# A nanobody against a helix-turn-helix protein, one mutation at a time

The target is a helix-turn-helix conjugative transposon-like domain-containing protein from Negativicutes.

Target sequence: MRKKENAKLRKSKWKRSLLPHEVILAAVRGEEPALRQVLTYYERYITRLASKELYDRYGNLYTCVDHELKTELQNKLIAGVLKFRTM

Starting binder, a 126-residue nanobody (VHH): EVQLVESGGGVVQPGGSLRLSCAASGFTFSDYRMHWVRQAPGKGPEWVSSIFDFNSYKLYADSVKGRFTISRDNSKNTLYLQMNSLRPEDTALYYCARTPYNKGGRDDDPNYFDYSSQGTLVTVSS

Here is the predicted structure of the unmutated complex.
């Protein structure tokens, strides 16, 4: 459990690049390097969905990532991408 | 030399369990998506399950969902299939197959598997 977030990392995330068209097509075909790039593109969003903020008895804030939920969300994204198979 | 050698087949009563193993050698196991395929007497091959090395992503045929569990242990270069609640229609020759992690396509592509094992017989009967 992290005691507090790194504010420096938050400030550096003001803009995200788009996934290249060729990466999207390769991911839909099931190529694992492209699927990994899709997961990386959504990493911050998925981690936020899988996280809770907890306070201890001294008022210190901890961010706790539910890793089982994170893996489930990642696998739902993978399954969704693979449903767009081209013929 | 690429080798896939399976074991764990046998005769079991309906409702029973078996665990199949597929030992890999001669290649980098973690570079491959792994599969179980079965062929019942008088029928063509039927895809059963796949596991990516990537993110522990697993796929199952509808006929086995909830009863079979695919897994892999890269430290032992071994693929597993845990088969529970076995039924007579699960009787088949079971073999393992591989696909390079970066290959696209599906198991209905005749070139999708680049190597397959010979198989181990599973018989489910009273």
């Amino acid at each position: 459990m992290r005691k507090k977030e790194n504010a420096k990392l938050r400030k550096s995330k003001w803009k995200r690049s788009l996934l290249p068209h060729e990466v999207i097509l390769a991911a839909v075909r099931g190529e694992e390097p492209a699927l990994r790039q899709v997961l990386t593109y959504y990493e911050r969003y998925i981690t936020r969905l899988a996280s809770k903020e907890l306070y201890d008895r001294y008022g210190n804030l901890y961010t706790c990532v539910d890793h089982e939920l994170k893996t489930e969300l990642q696998n739902k994204l993978i399954a969704g991408v693979l449903k767009f198979r081209t013929m | 030399e690429v080798q896939l050698v399976e074991s764990g087949g046998g005769v079991v009563q309906p409702g029973g369990s078996l665990r199949l193993s597929c030992a890999a050698s001669g290649f980098t196991f973690s570079d491959y998506r792994m599969h179980w395929v079965r062929q019942a007497p008088g029928k063509g091959p039927e895809w059963v399950s796949s596991i990516f090395d990537f993110n522990s992503y697993k796929l199952y045929a509808d006929s086995v969902k909830g009863r079979f569990t695919i897994s892999r242990d890269n430290s032992k270069n071994t693929l597993y299939l845990q088969m529970n609640s076995l039924r007579p229609e699960d009787t088949a020759l079971y073999y393992c197959a591989r696909t390079p992690y970066n290959k696209g396509g599906r198991d209905d592509d005749p070139n999708y598997f680049d190597y397959s094992s010979q198989g181990t017989l599973v018989t489910v009967s009273s």

The site on the target is mostly helical. Helices supply Arg29, Glu32, Pro33, Leu35, Arg36 and Leu39 and, farther along the chain, Gln74, Asn75, Ile78, Ala79 and Leu82, while Gly30, Glu31 and Arg85 lie in loops.

However plausible, all structures and binding effects here are computed, not measured. Numbering runs sequentially along each chain and follows no antibody scheme. Each mutant is made from and compared with the parent, meaning the best design so far.

## 1. Proline in place of Asn55

Asn55 lies in CDR2, the second of the binder's three variable loops. The starting design cannot be placed reliably on the target, so its contacts are unknown. Relative to the parent, this mutant is predicted to bind worse. Its placement is also uncertain, leaving no contacts to explain the loss.

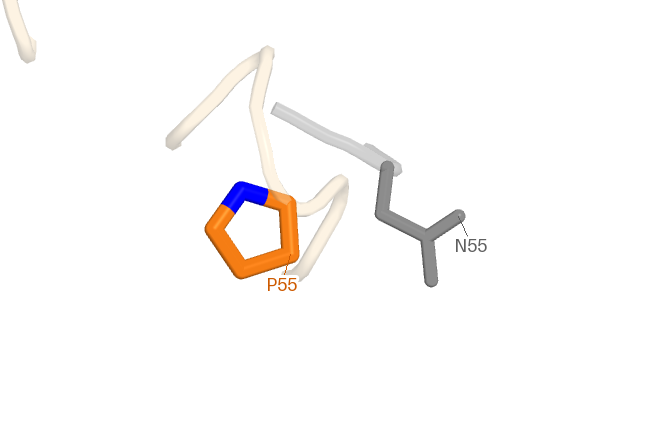
Proline (orange) in place of binder Asn55 (gray), with the old binder overlaid on the new pose and no target residue (blue in other close-ups) near enough to draw. These views use one predicted model apiece and draw its polar contacts as dashes; a bond that most other predictions lack is treated as absent in the text.

## 2. Glutamate in place of Phe54

This mutation puts a negative charge at an aromatic CDR2 position whose partners are unknown. Predicted affinity for the target is reduced. The binder still has no dependable pose, so it is only a guess that losing nonpolar surface is responsible.

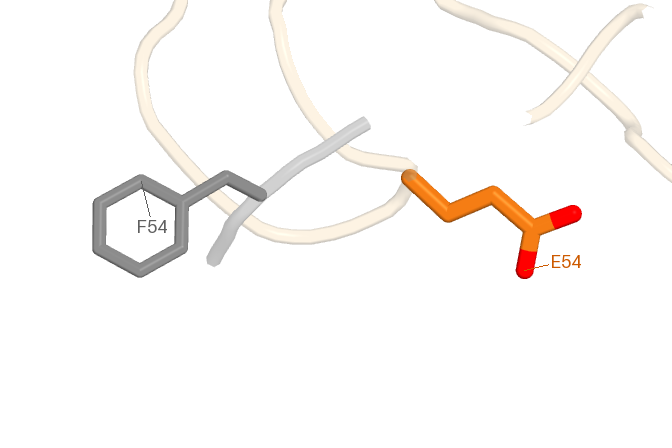
Glutamate in place of binder Phe54, with the old binder overlaid on the new pose and no target residue near enough to draw.

## 3. Glycine in place of Asn55

Glycine removes the side chain of binder Asn55, which has no known contacts, and frees the backbone. The modelled complex is less stable. Neither design docks convincingly, so the cause remains open, and the starting design stays the parent.

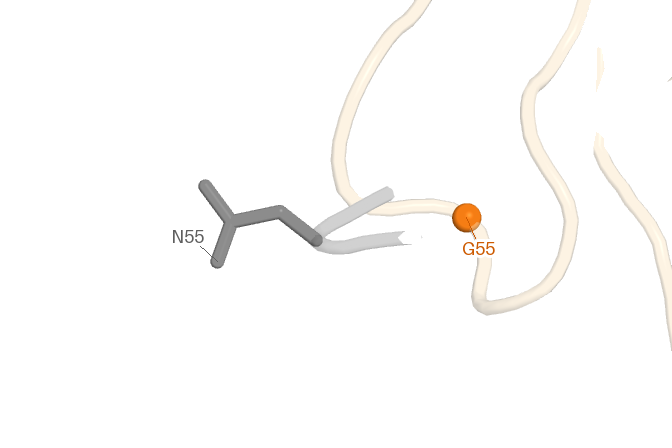
Glycine in place of binder Asn55, with the old binder overlaid on the new pose and no target residue near enough to draw.

## 4. Valine in place of Tyr101

Tyr101 sits in the binder's long third loop, CDR3, again without known partners. The mutation's predicted effect on binding is strongly favorable, and this mutant becomes the parent.

The binder now takes a defined position. Val101 rests against target Glu32, and their backbones share a hydrogen bond. A compact, branched side chain may allow a close approach that the bulky tyrosine ring hinders.

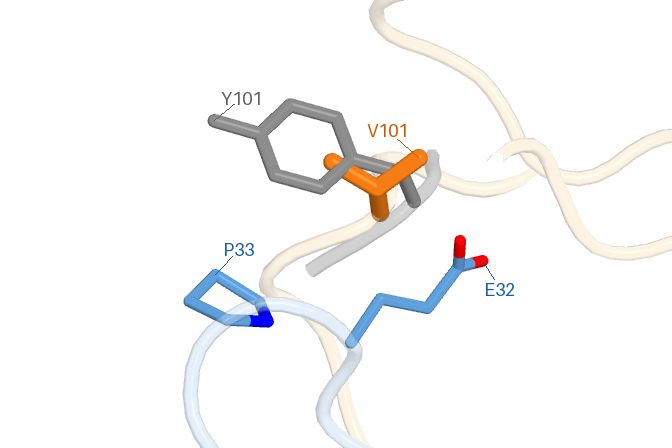
Valine in place of binder Tyr101, with target Glu32 and Pro33.

## 5. Proline in place of Val101

Binder Val101 holds target Glu32 through packing and a bond between backbones. Proline here is predicted to be highly unfavorable for binding, so valine stays.

The defined pose disappears. Proline lacks a backbone NH and restricts the chain's angles, either of which could disrupt the pairing with Glu32.

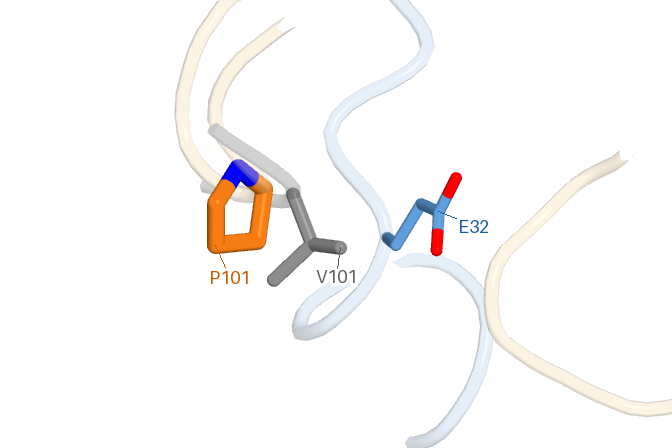
Proline in place of binder Val101, with target Glu32.

## 6. Leucine in place of Asn55

In the current parent, binder Asn55 hydrogen-bonds to target Asn75 and leans on Ile78. The leucine mutant is predicted to bind more tightly than the parent and replaces it.

Leu55 gives up both contacts and meets target Leu39 instead. Burying nonpolar surface may be worth more than a hydrogen bond that water could equally supply. Proline and glycine, tried on the starting design, lack leucine's reach.

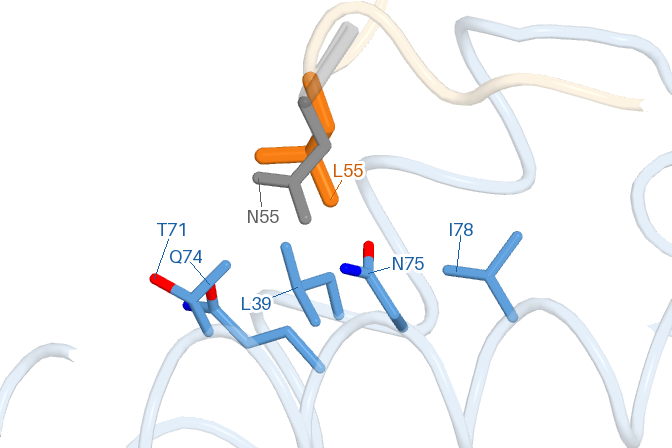
Leucine in place of binder Asn55, with target Leu39, Thr71, Gln74, Asn75 and Ile78.

## 7. Histidine in place of Phe52

The ring of binder Phe52, in CDR2, lies against target Glu32, Leu35 and Leu82. Relative to the parent, the mutant is expected to bind far worse.

It can no longer be positioned reliably. Histidine keeps a flat ring but is smaller and more polar, probably a poor match for the two leucines.

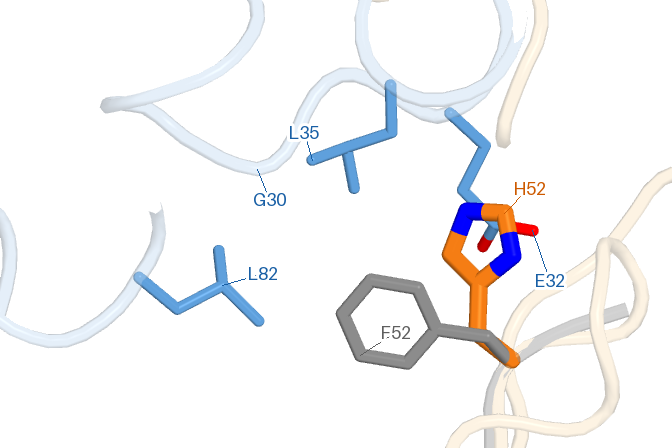
Histidine in place of binder Phe52, overlaid on the parent's pose, with target Gly30, Glu32, Leu35 and Leu82.

## 8. Tyrosine in place of Asn102

Binder Asn102, in CDR3, touches target Pro33. Computed affinity after the mutation is sharply reduced.

No trustworthy arrangement of the complex emerges. Aromatic rings often stack well on proline, but there may be too little room beside the backbone pairing at binder Val101.

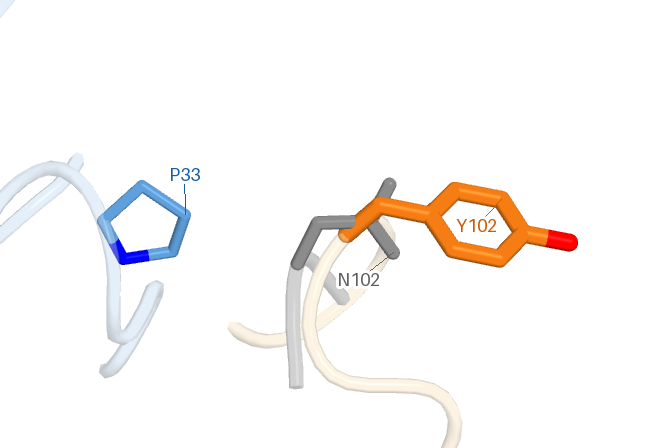
Tyrosine in place of binder Asn102, overlaid on the parent's pose, with target Pro33.

## 9. Glutamate in place of Gly105

In CDR3, the backbone of binder Gly105 hydrogen-bonds to target Arg85 and to the backbone of target Arg29. Following the mutation, the modelled complex is much less stable.

An acid near two arginines looks attractive, yet the binder's position becomes uncertain. The carboxylate might pull the loop out of register, or be repelled by the binder's own Asp107 to Asp109, though no contacts confirm either idea.

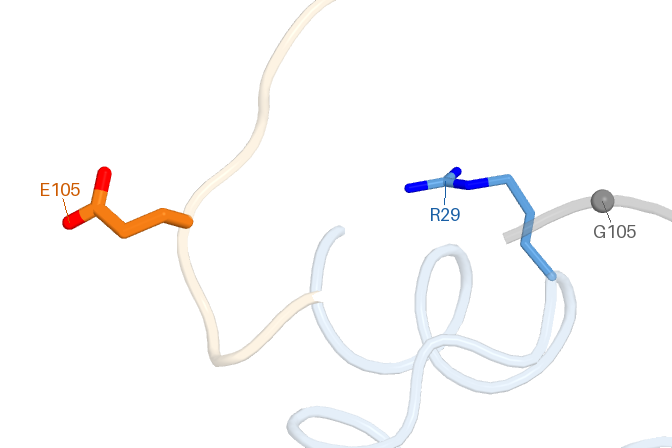
Glutamate in place of binder Gly105, overlaid on the parent's pose, with target Arg29.

## 10. Leucine in place of Tyr57

Binder Tyr57, in CDR2, spans target Asn75, Ile78, Ala79 and Leu82 along one helix face. The predicted effect on binding is strongly unfavorable.

The mutant finds no clear seat on the target. Leucine is hydrophobic but probably cannot cover successive helical turns as the long, flat tyrosine does.

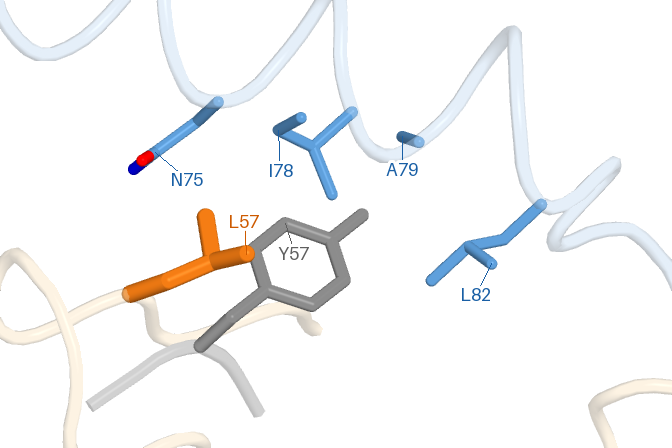
Leucine in place of binder Tyr57, with target Asn75, Ile78, Ala79 and Leu82.

## 11. Arginine in place of Phe54

Binder Phe54 now nestles among target Glu32, Leu35, Arg36, Leu39 and Ile78, with its backbone hydrogen-bonded to Glu32. Arginine is computed to be very unfavorable for binding.

The docking becomes unreliable, plausibly because a positive charge enters a largely nonpolar patch beside target Arg36. Glutamate also fares poorly in mutant 2, suggesting that neither charge suits this position.

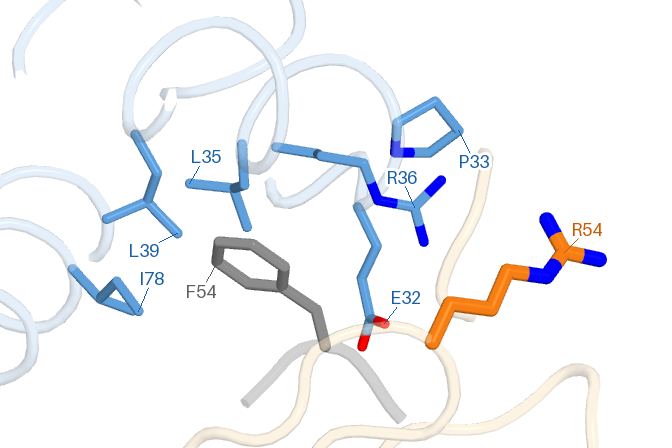
Arginine in place of binder Phe54, with target Glu32, Pro33, Leu35, Arg36, Leu39 and Ile78.

## 12. Glutamine in place of Asp53

Binder Asp53, in CDR2, reaches the target only through a hydrogen bond from its backbone to Glu32. The mutant is predicted to bind far less tightly than the parent.

Its pose is unresolved. Glutamine could offer the same backbone bond, so the contacts do not explain this. The short aspartate side chain may help shape the CDR2 turn.

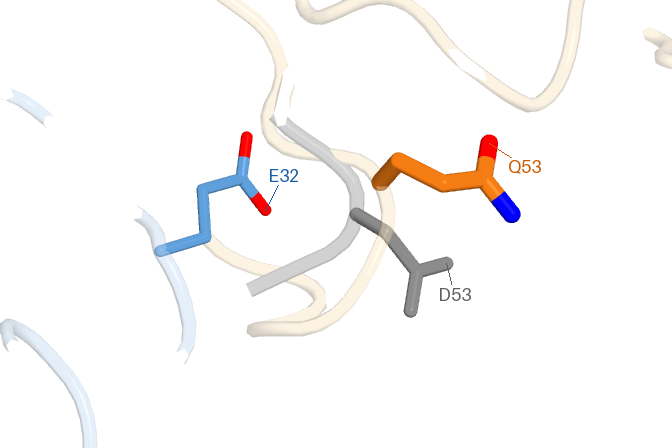
Glutamine in place of binder Asp53, with target Glu32.

## 13. Proline in place of Gly104

Binder Gly104, in CDR3, only grazes target Arg29, Gly30 and Glu31. Relative to the parent, the mutant is predicted to bind worse.

The binder stays docked, with Pro104 pressed against Arg29. That firmer contact may not repay the loss of glycine's flexibility next to the backbone bond at binder position 105.

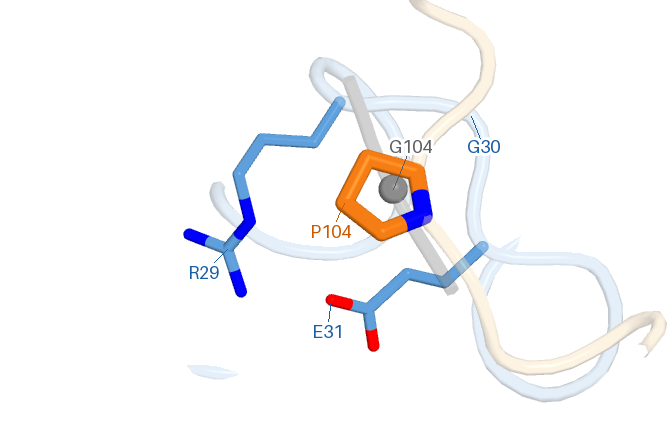
Proline in place of binder Gly104, with target Arg29, Gly30 and Glu31.

## 14. Serine in place of Phe52

Binder Phe52 covers target Glu32, Leu35 and Leu82, and serine substitutes a short, hydroxyl-bearing side chain. Predicted affinity is greatly reduced.

No credible placement remains. Together with the histidine mutant, this suggests that the position needs both bulk and nonpolar character.

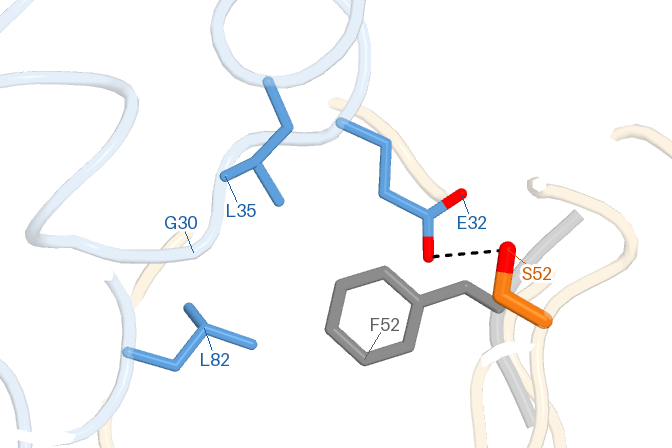
Serine in place of binder Phe52, with target Gly30, Glu32, Leu35 and Leu82.

## 15. Serine in place of Val101

Binder Val101 lies against target Glu32 and bonds to its backbone. With serine, the modelled complex is less stable.

Ser101 keeps both interactions, so the contacts alone do not account for the drop. Valine's branching may steady the backbone and fill the space better than a small polar group.

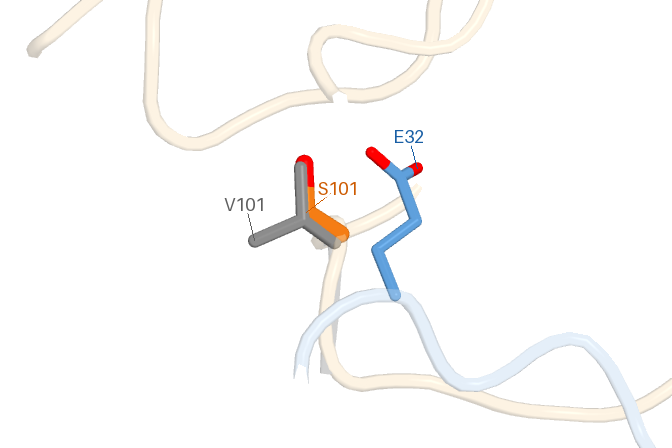
Serine in place of binder Val101, with target Glu32.

## 16. Lysine in place of Val101

This mutation puts a long, positive side chain where binder Val101 meets the acidic target Glu32. Its computed effect on binding is strongly unfavorable.

Lys101 retains the backbone bond and packing but forms no salt bridge, and the contacts leave the large loss unexplained. Like tyrosine, lysine may be too large for a position that seems to suit a compact residue.

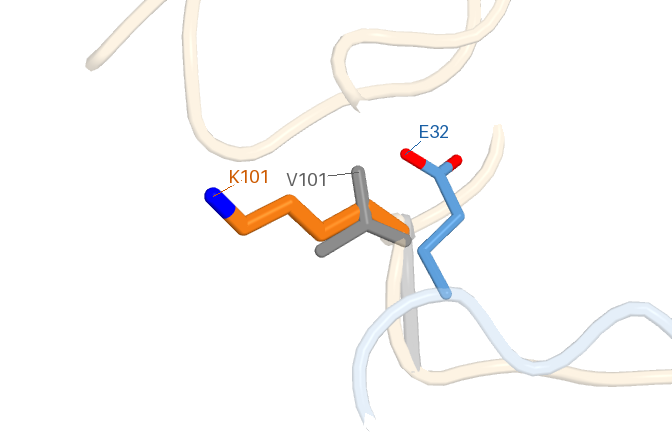
Lysine in place of binder Val101, with target Glu32.

## 17. Lysine in place of Arg33

Binder Arg33, in CDR1, lies against target Glu32, forms a salt bridge with it and hydrogen-bonds to the backbone of target Gly30. Lysine is predicted to be highly unfavorable for binding.

The pose becomes uncertain although the charge is preserved. Arginine's broad guanidinium group can probably engage both partners at once in a way that lysine's single amine cannot.

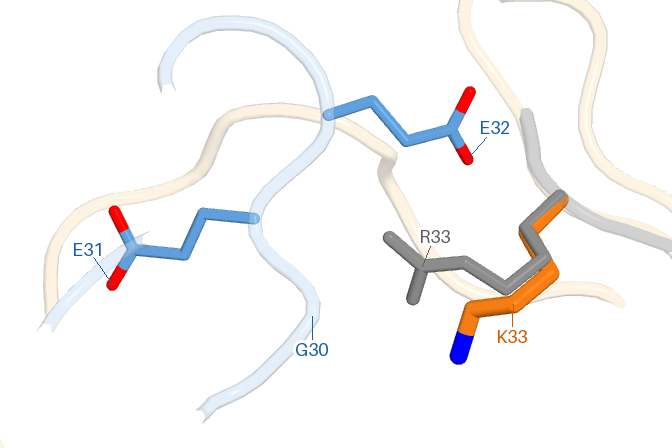
Lysine in place of binder Arg33, overlaid on the parent's pose, with target Gly30, Glu31 and Glu32.

## 18. Leucine in place of Phe54

Binder Phe54 contacts target Glu32, Leu35, Arg36, Leu39 and Ile78. The mutant is predicted to bind more tightly than the parent and is carried forward.

Leu54 keeps all those neighbors and the backbone bond to Glu32, while binder Leu55 gains a contact with target Gln74. A smaller side chain that remains nonpolar may let the loop settle more snugly.

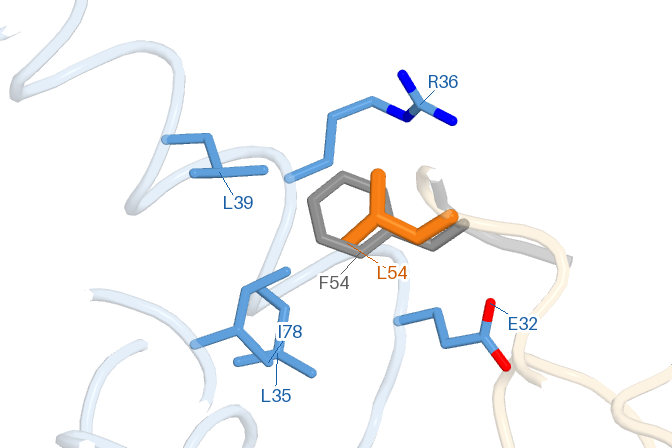
Leucine in place of binder Phe54, with target Glu32, Leu35, Arg36, Leu39 and Ile78.

## 19. Arginine in place of Gly105

In this parent, binder Gly105 shares a backbone-to-backbone hydrogen bond with target Arg29. The mutant is predicted to bind about the same, and the parent is kept.

Arg105 preserves that bond and adds no contact. The position can apparently accept a large side chain, so glutamate's result on an earlier parent more likely reflects charge than size.

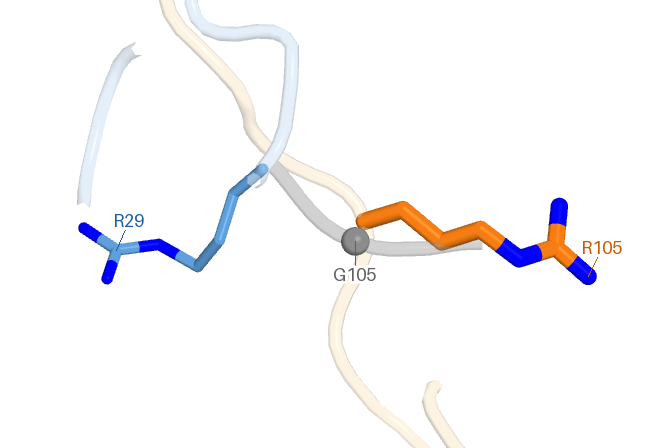
Arginine in place of binder Gly105, with target Arg29.

## The resulting design

The best design overall is mutant 18, with leucine in place of Phe54, leucine in place of Asn55 and valine in place of Tyr101. It is predicted to bind far better than the start, though confidence in its modelled interface is only moderate.

Final sequence: EVQLVESGGGVVQPGGSLRLSCAASGFTFSDYRMHWVRQAPGKGPEWVSSIFDLLSYKLYADSVKGRFTISRDNSKNTLYLQMNSLRPEDTALYYCARTPVNKGGRDDDPNYFDYSSQGTLVTVSS

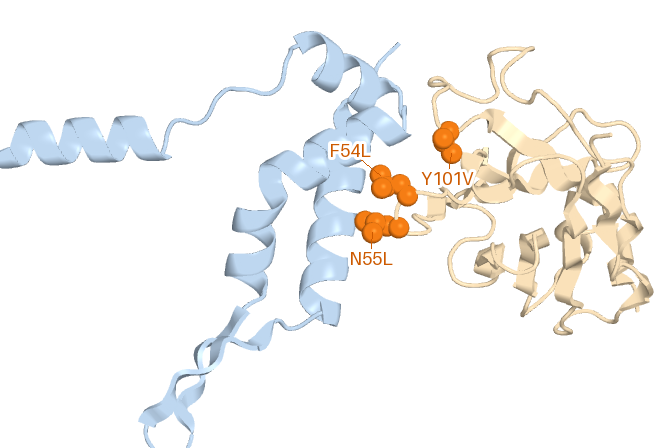
The whole final complex, with the target pale blue, the binder pale orange and the side chains that differ from the start as orange spheres.

## What this target wants from a binder

The predictions favor a binder that surrounds target Glu32. Binder Arg33 supplies the salt bridge, and the backbones at positions 53, 54 and 101 supply hydrogen bonds. Arginine is preferred over lysine at 33, aspartate over glutamine at 53, and compact valine over everything else tried at 101.

Beside this polar center, they favor nonpolar CDR2 side chains sized to the target's helices: phenylalanine at 52 against Leu35 and Leu82, leucines at 54 and 55 around Leu39, and tyrosine at 57 along the face from Asn75 to Leu82. In CDR3, they favor asparagine at 102, glycine at 104 and a residue at 105 that keeps the backbone bond to target Arg29, as glycine and arginine both do.

The predictions argue against polar replacements at binder position 52, either charge at 54, glycine at 55, leucine at 57, large side chains at 101 or 102, glutamate at 105, and proline at 55, 101 or 104.